# Binding-surface changes in a nanobody against a DUF4258 protein

The target was a bacterial DUF4258 domain-containing protein.

Target sequence: MAAETIDMRDDVTDKYGNLVYLTDERWDHIIEGHGILNGHRAEILSTVRSGKRRRSPYHPEIFFYKKTFRHLKGRLQKIEVVVAFHWQGDKSNNFIVTAYPA

Starting nanobody, numbered sequentially along the chain: QVQLVESGGGLVQAGGSLRLSCAASGRTFSDYHFGWFRQAPGKERDIVAAIDHLGELTYYADSVKGRFTISRDNAKNTVYLQMNSLKPEDTAVYYCNAVPYDSVGGPDYGSWGQGTQVTVSS

Nothing was tested at the bench; all structures and effects on binding are computed predictions.

## CDR2 and CDR3

Trial 1 combined L57V, Y59E, G106S and P107E. Binder L57 had grazed target I62, V82 and V97, and G106 had grazed target P57, while binder Y59 and P107 rested on target H59 and Y58, respectively. Predicted affinity fell. The variant had no reliable placement on the target, and no single swap could be blamed.

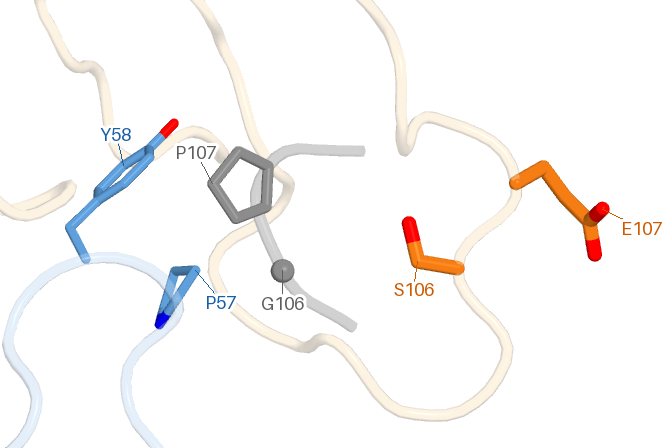
P107E and G106S overlaid on the earlier pose near target P57 and Y58, with old side chains gray, new ones orange and target residues blue. In every panel, a dashed line is a polar contact in that particular model; the text counts only contacts that most of the models share.

Trial 2 paired L57Y, at that lightly touching CDR2 position, with Y101F in CDR3, where tyrosine had made a backbone hydrogen bond to target R54. The pair made the binder stickier in the model and was kept. Binder Y57 lay against target I62, F64 and V82, whereas F101 only brushed target R54 and K66. Fuller coverage of the hydrophobic strand surface probably helped, although neither swap was isolated.

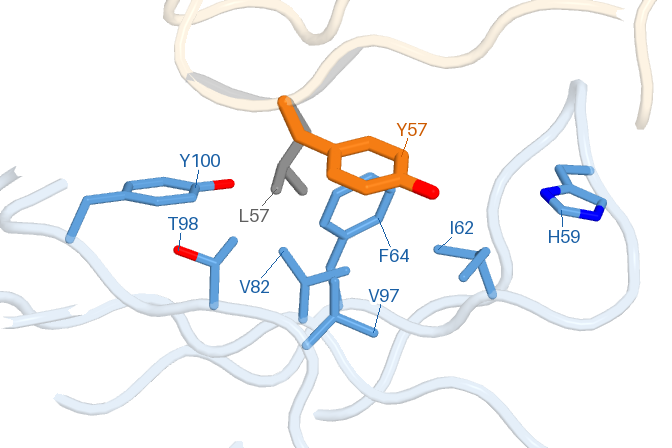
L57Y near target I62, F64 and V82, with the old binder overlaid on the new pose.

Trial 3 made Y59L and N97L. Binder Y59 had contacted target H59, and N97 had both packed against and hydrogen-bonded to target Y58. So edited, the binder was predicted to bind far less strongly. No dependable pose emerged. Leucine cannot form side-chain hydrogen bonds, but losing the tyrosine ring may also have mattered.

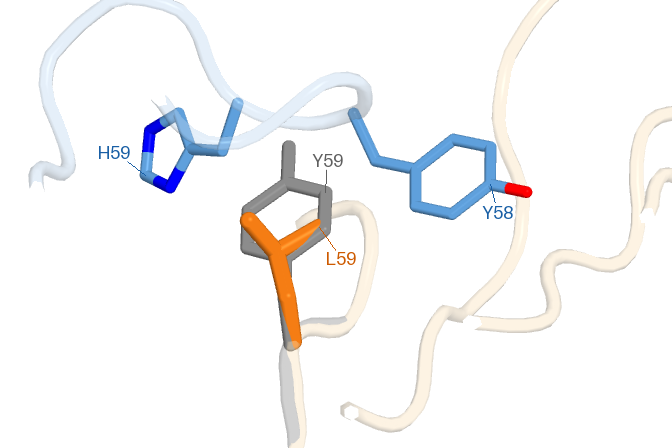
Y59L overlaid on the earlier pose beside target Y58 and H59.

Trial 4 tested P107E alone, replacing a proline that had leaned on target Y58. The modelled interface was much worse than that of the best design so far. The binder could not be placed with confidence, perhaps because a carboxylate was poorly suited to this spot beside an aromatic ring.

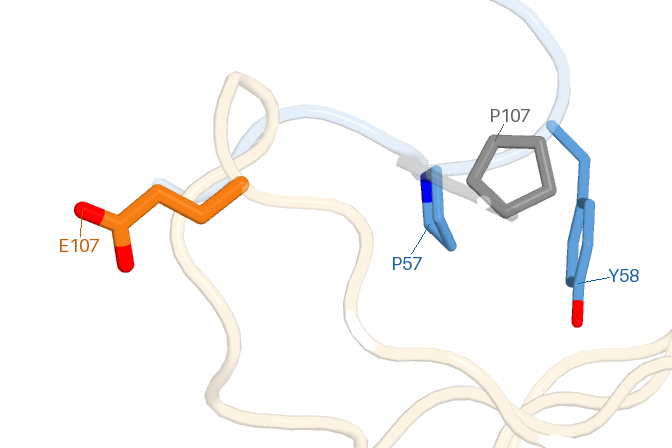
P107E overlaid on the earlier pose near target P57 and Y58.

Trial 5 introduced D52E in CDR2, where aspartate had touched target F64 and sat near the like charge of target E80. Predicted binding went up, and the swap was retained. Glutamate kept both features and added packing and a hydrogen bond to target Y100. Its longer reach probably explained the gain.

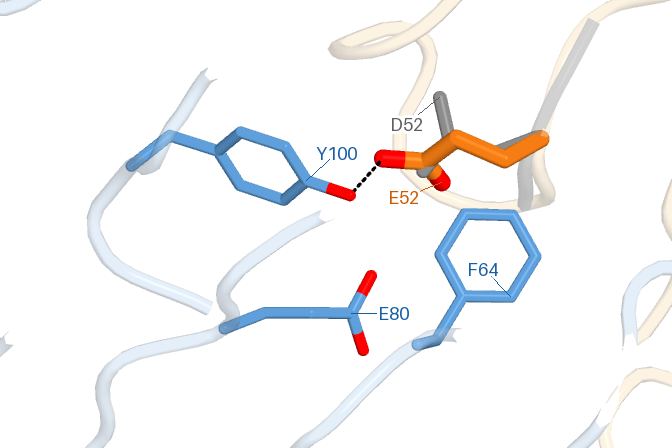
D52E with target F64, E80 and Y100.

## The target's P57–Y58 loop

Trial 6 made V99A in CDR3, shortening a side chain that had covered target P57 and Y58. The variant was expected to bind about as tightly as the best design so far and was not kept. Alanine still met target P57 and made a backbone hydrogen bond to Y58, possibly offsetting one lost from binder G35.

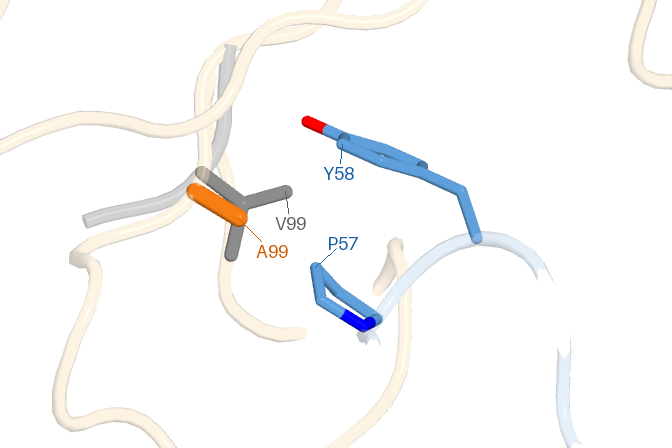
V99A beside target P57 and Y58.

Trial 7 applied G35T to that CDR1 glycine, with its backbone hydrogen bond to target Y58. Predicted affinity dropped sharply. No trustworthy pose remained, suggesting that a side chain here crowded the space occupied by the target's tyrosine.

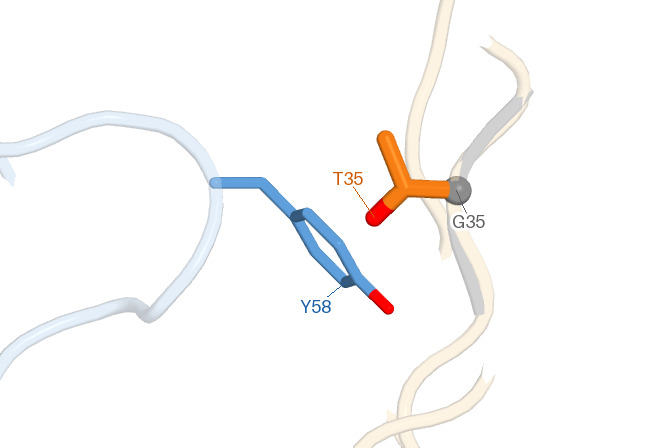
G35T overlaid on the earlier pose next to target Y58.

Trial 8 made A98F at a CDR3 position that had scarcely reached target Y58. The swap left the modelled binder less sticky. Phenylalanine gained no contact, and binder G35 lost its hydrogen bond, so the bulk may have disturbed the surrounding fit.

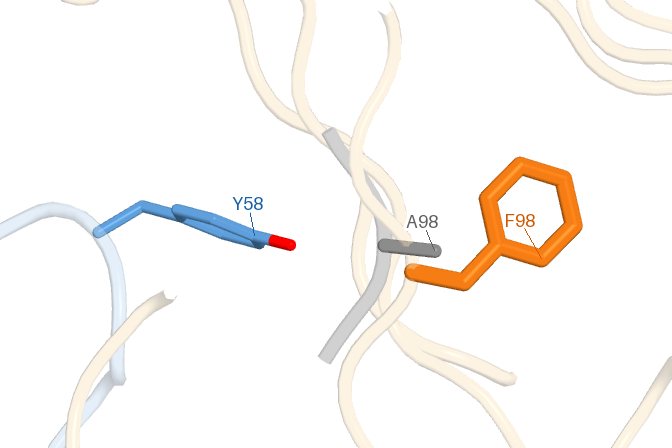
A98F near target Y58.

Trial 9 made H33D in CDR1. Histidine had pressed against target P57 and Y58 and formed a backbone hydrogen bond to the latter. With this swap the binder was predicted to bind more strongly, and it was carried forward. Aspartate preserved those contacts and added a salt bridge to target R54, the likely source of the gain. Binder F101 also acquired a backbone hydrogen bond to that arginine.

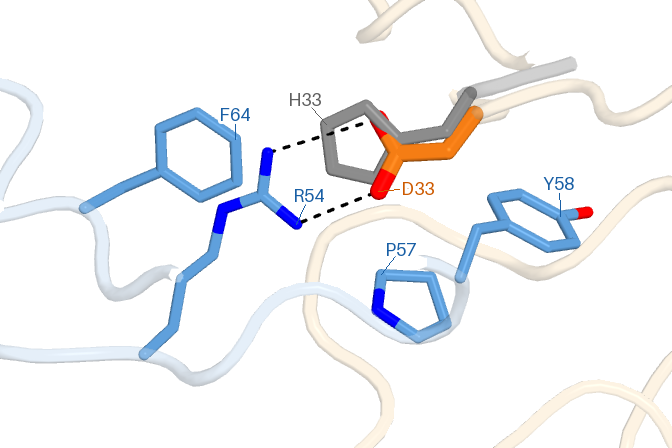
H33D with target R54, P57, Y58 and F64.

## The target's strands and adjoining loop

Trial 10 made G106Y, where the CDR3 glycine had only skimmed target P57. The computed interface was about as good as that of the best design so far, which was retained. Tyrosine settled against target R55, and two hydrogen bonds appeared elsewhere, but these contacts brought no evident benefit.

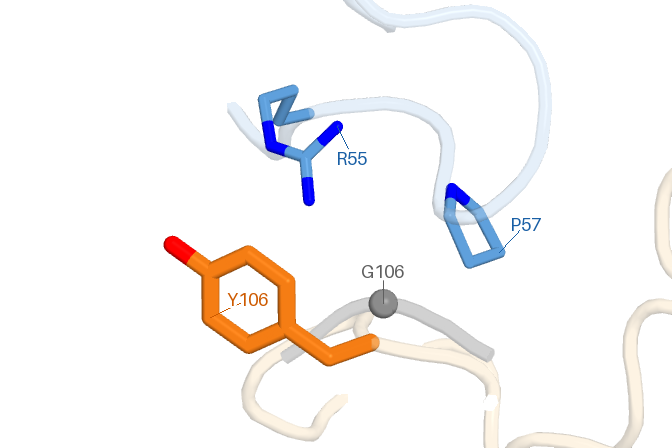
G106Y near target R55 and P57.

Trial 11 combined Y57F and V99A. Binder Y57 had covered target I62, F64 and V82, and binder V99 had met target P57 and Y58. Predicted binding went down. Phenylalanine kept the same packing, and alanine repeated its trial 6 contacts, again with loss of the binder G35 hydrogen bond. Because V99A had been neutral, the missing hydroxyl was a plausible cause, although that earlier test preceded H33D.

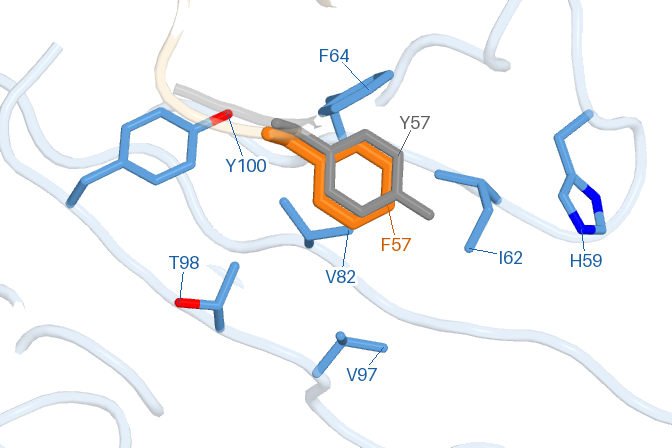
Y57F with target H59, I62, F64 and V82.

Trial 12 made H53F in CDR2, where histidine had lain at the fringe of target R54 and K66. The variant was expected to bind about as tightly as before and was set aside. Phenylalanine packed against target R54, and binder E52 formed a salt bridge to it. The contacts did not explain the absence of a gain.

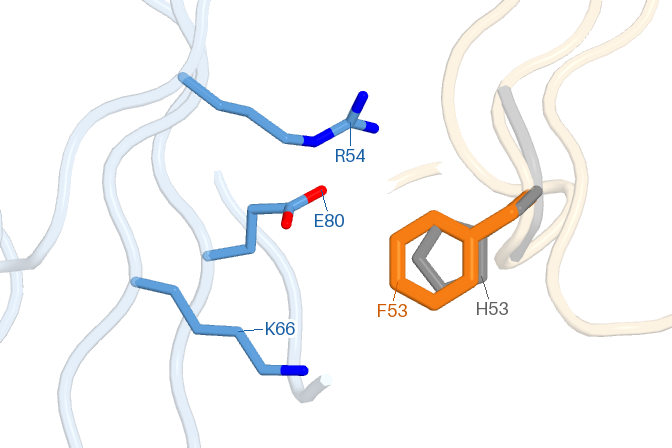
H53F near target R54, K66 and E80.

Trial 13 made G35L, again replacing the glycine whose backbone bonded to target Y58. Predicted affinity was greatly reduced. As with threonine, no reliable pose was found, consistent with too little room for a side chain.

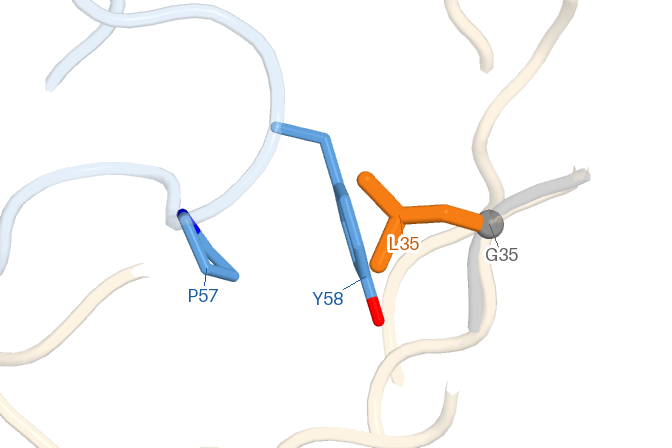
G35L overlaid on the earlier pose beside target P57 and Y58.

Trial 14 made H53W, at the histidine that had brushed target R54 and K66. The modelled binder became no more or less sticky, and the swap was not adopted. Tryptophan hydrogen-bonded to target E80 and binder L54 reached target Y100, but binder V99 lost its packing on target Y58. These changes may have cancelled out.

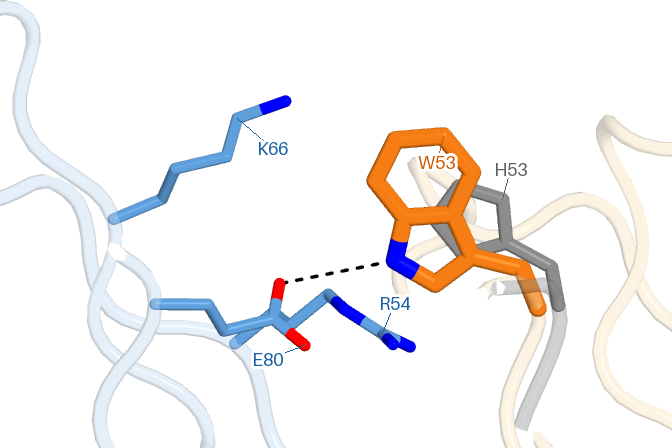
H53W near target R54, K66 and E80.

Trial 15 combined G35S, E52L, Y59T and G106K. The original residues had, respectively, bonded to target Y58, touched target F64 near E80, rested on target H59 and grazed target P57. This binder was predicted to bind far less strongly. Its position on the target was uncertain. The other glycine 35 variants made G35S a suspect, but it was not isolated.

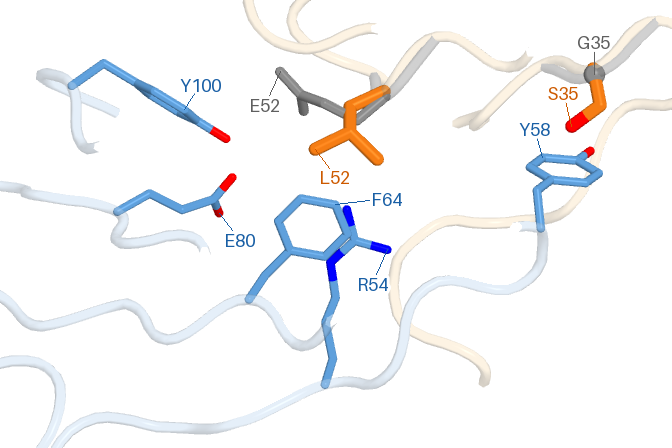
E52L and G35S overlaid on the earlier pose near target Y58, F64, E80 and Y100.

## The CDR3 rim and its neighbours

Trial 16 made P100D at a binder position with no persistent target contact. The modelled interface roughly equalled that of the best design so far, which stood. Aspartate also stayed clear of the target, probably explaining the tolerance despite small contact shifts elsewhere.

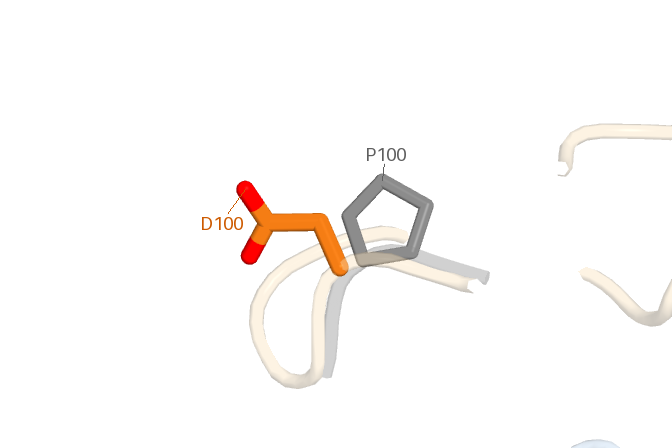
P100D, with no target residue close enough to draw.

Trial 17 combined E52N, H53W, F101I and G105D. Binder E52 had touched target F64 near E80, and H53 had brushed target R54 and K66. Binder F101 had packed against and backbone-bonded to target R54, while G105 had skimmed target P57.

Predicted binding rose, and all four swaps were kept. Binder N52 retained the F64 contact and hydrogen-bonded to target E80 and Y100, while W53 bonded to target E80 and met A102. Binder I101 still packed on target R54, and D105 made no lasting contact. Elsewhere, binder E56 and Y57 gained hydrogen bonds to target H34 and H59, respectively. Replacing a repelling charge with a hydrogen-bond donor plausibly helped, but only H53W had been tested alone, without benefit.

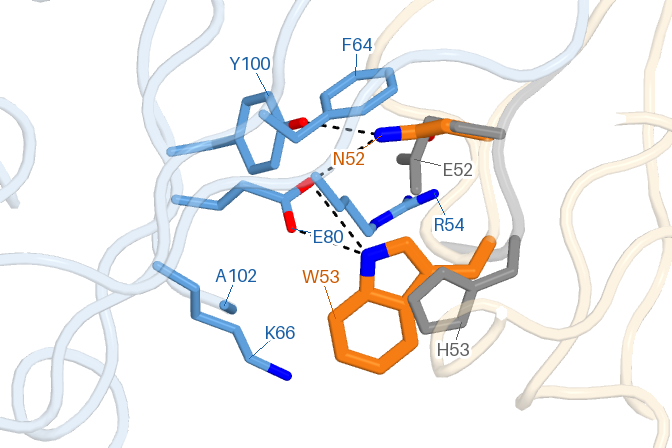
E52N and H53W with target F64, E80, Y100 and A102.

Trial 18 paired D33E with I101N. Binder D33 had formed a salt bridge to target R54, packed on P57 and Y58 and backbone-bonded to Y58; binder I101 had leaned on target R54. The variant was expected to bind more weakly than the best design so far. Glutamate kept both polar interactions but lost the packing, and asparagine exchanged packing for a backbone hydrogen bond. Binder V99 also lost its packing on target Y58. A looser fit was the likely cause, with neither swap isolated.

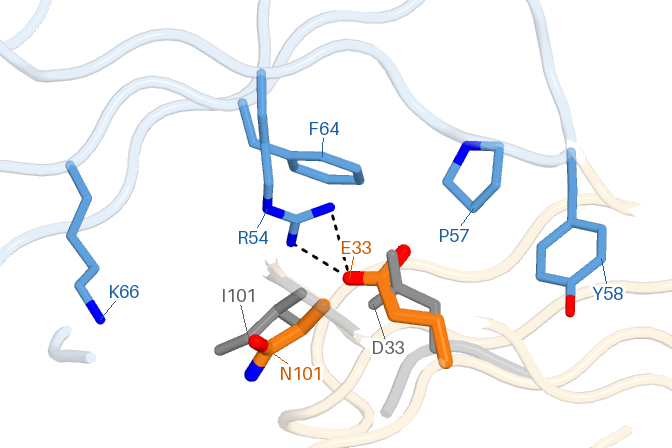
D33E and I101N near target R54, P57 and Y58.

Trial 19 made P107L, at a proline that by then only grazed target P57. Predicted affinity was essentially unchanged, and proline was retained. Leucine made no stable contact. The penalty in trial 4 may therefore have reflected the charge, or the closer contact in that earlier design.

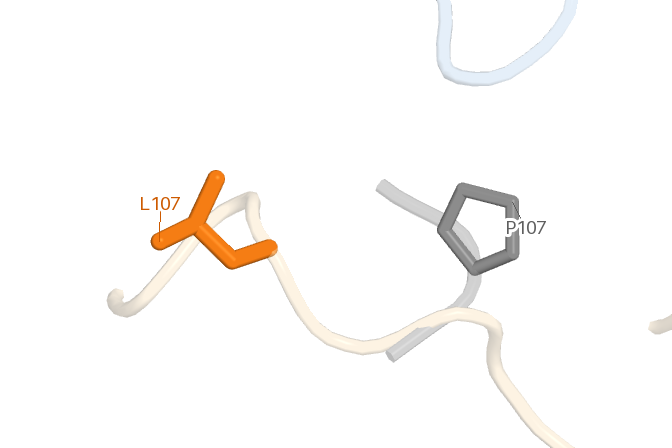
P107L, with the old binder overlaid on the new pose and no target residue close enough to draw.

## The complete interface

The best design came from trial 17 and carried H33D, D52N, H53W, L57Y, Y101I and G105D relative to the start. It was predicted to bind far better than the starting nanobody, with a confidently modelled interface.

Final sequence: QVQLVESGGGLVQAGGSLRLSCAASGRTFSDYDFGWFRQAPGKERDIVAAINWLGEYTYYADSVKGRFTISRDNAKNTVYLQMNSLKPEDTAVYYCNAVPIDSVDGPDYGSWGQGTQVTVSS

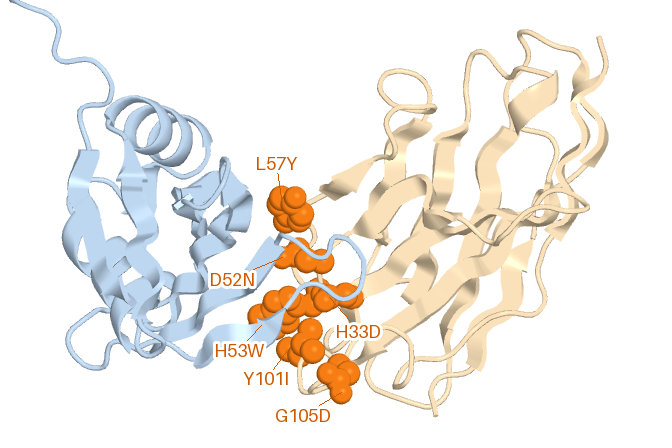
The final complex, with the target pale blue, the binder pale orange and side chains that differ from the start as orange spheres.

The predictions favored a close fit around target Y58, supplied by binder D33, F37, I47, A50, N97 and V99, with glycine at position 35. Target R54 suited a short acidic residue at binder position 33, accompanied by hydrophobic packing from position 101.

On the strands, the favored design placed binder Y57 over target I62, F64 and V82, and neutral hydrogen-bond donors, N52 and W53, beside target E80. Binder L54 and E56 met target Y100, and Y59 rested on target H59. Several of these preferences came from combined swaps or untested positions and were less certain.

The predictions argued against side chains at binder position 35, bulk at 98 and glutamate at 107. More tentatively, they favored leaving binder N97 and Y59 intact and keeping the hydroxyl of Y57.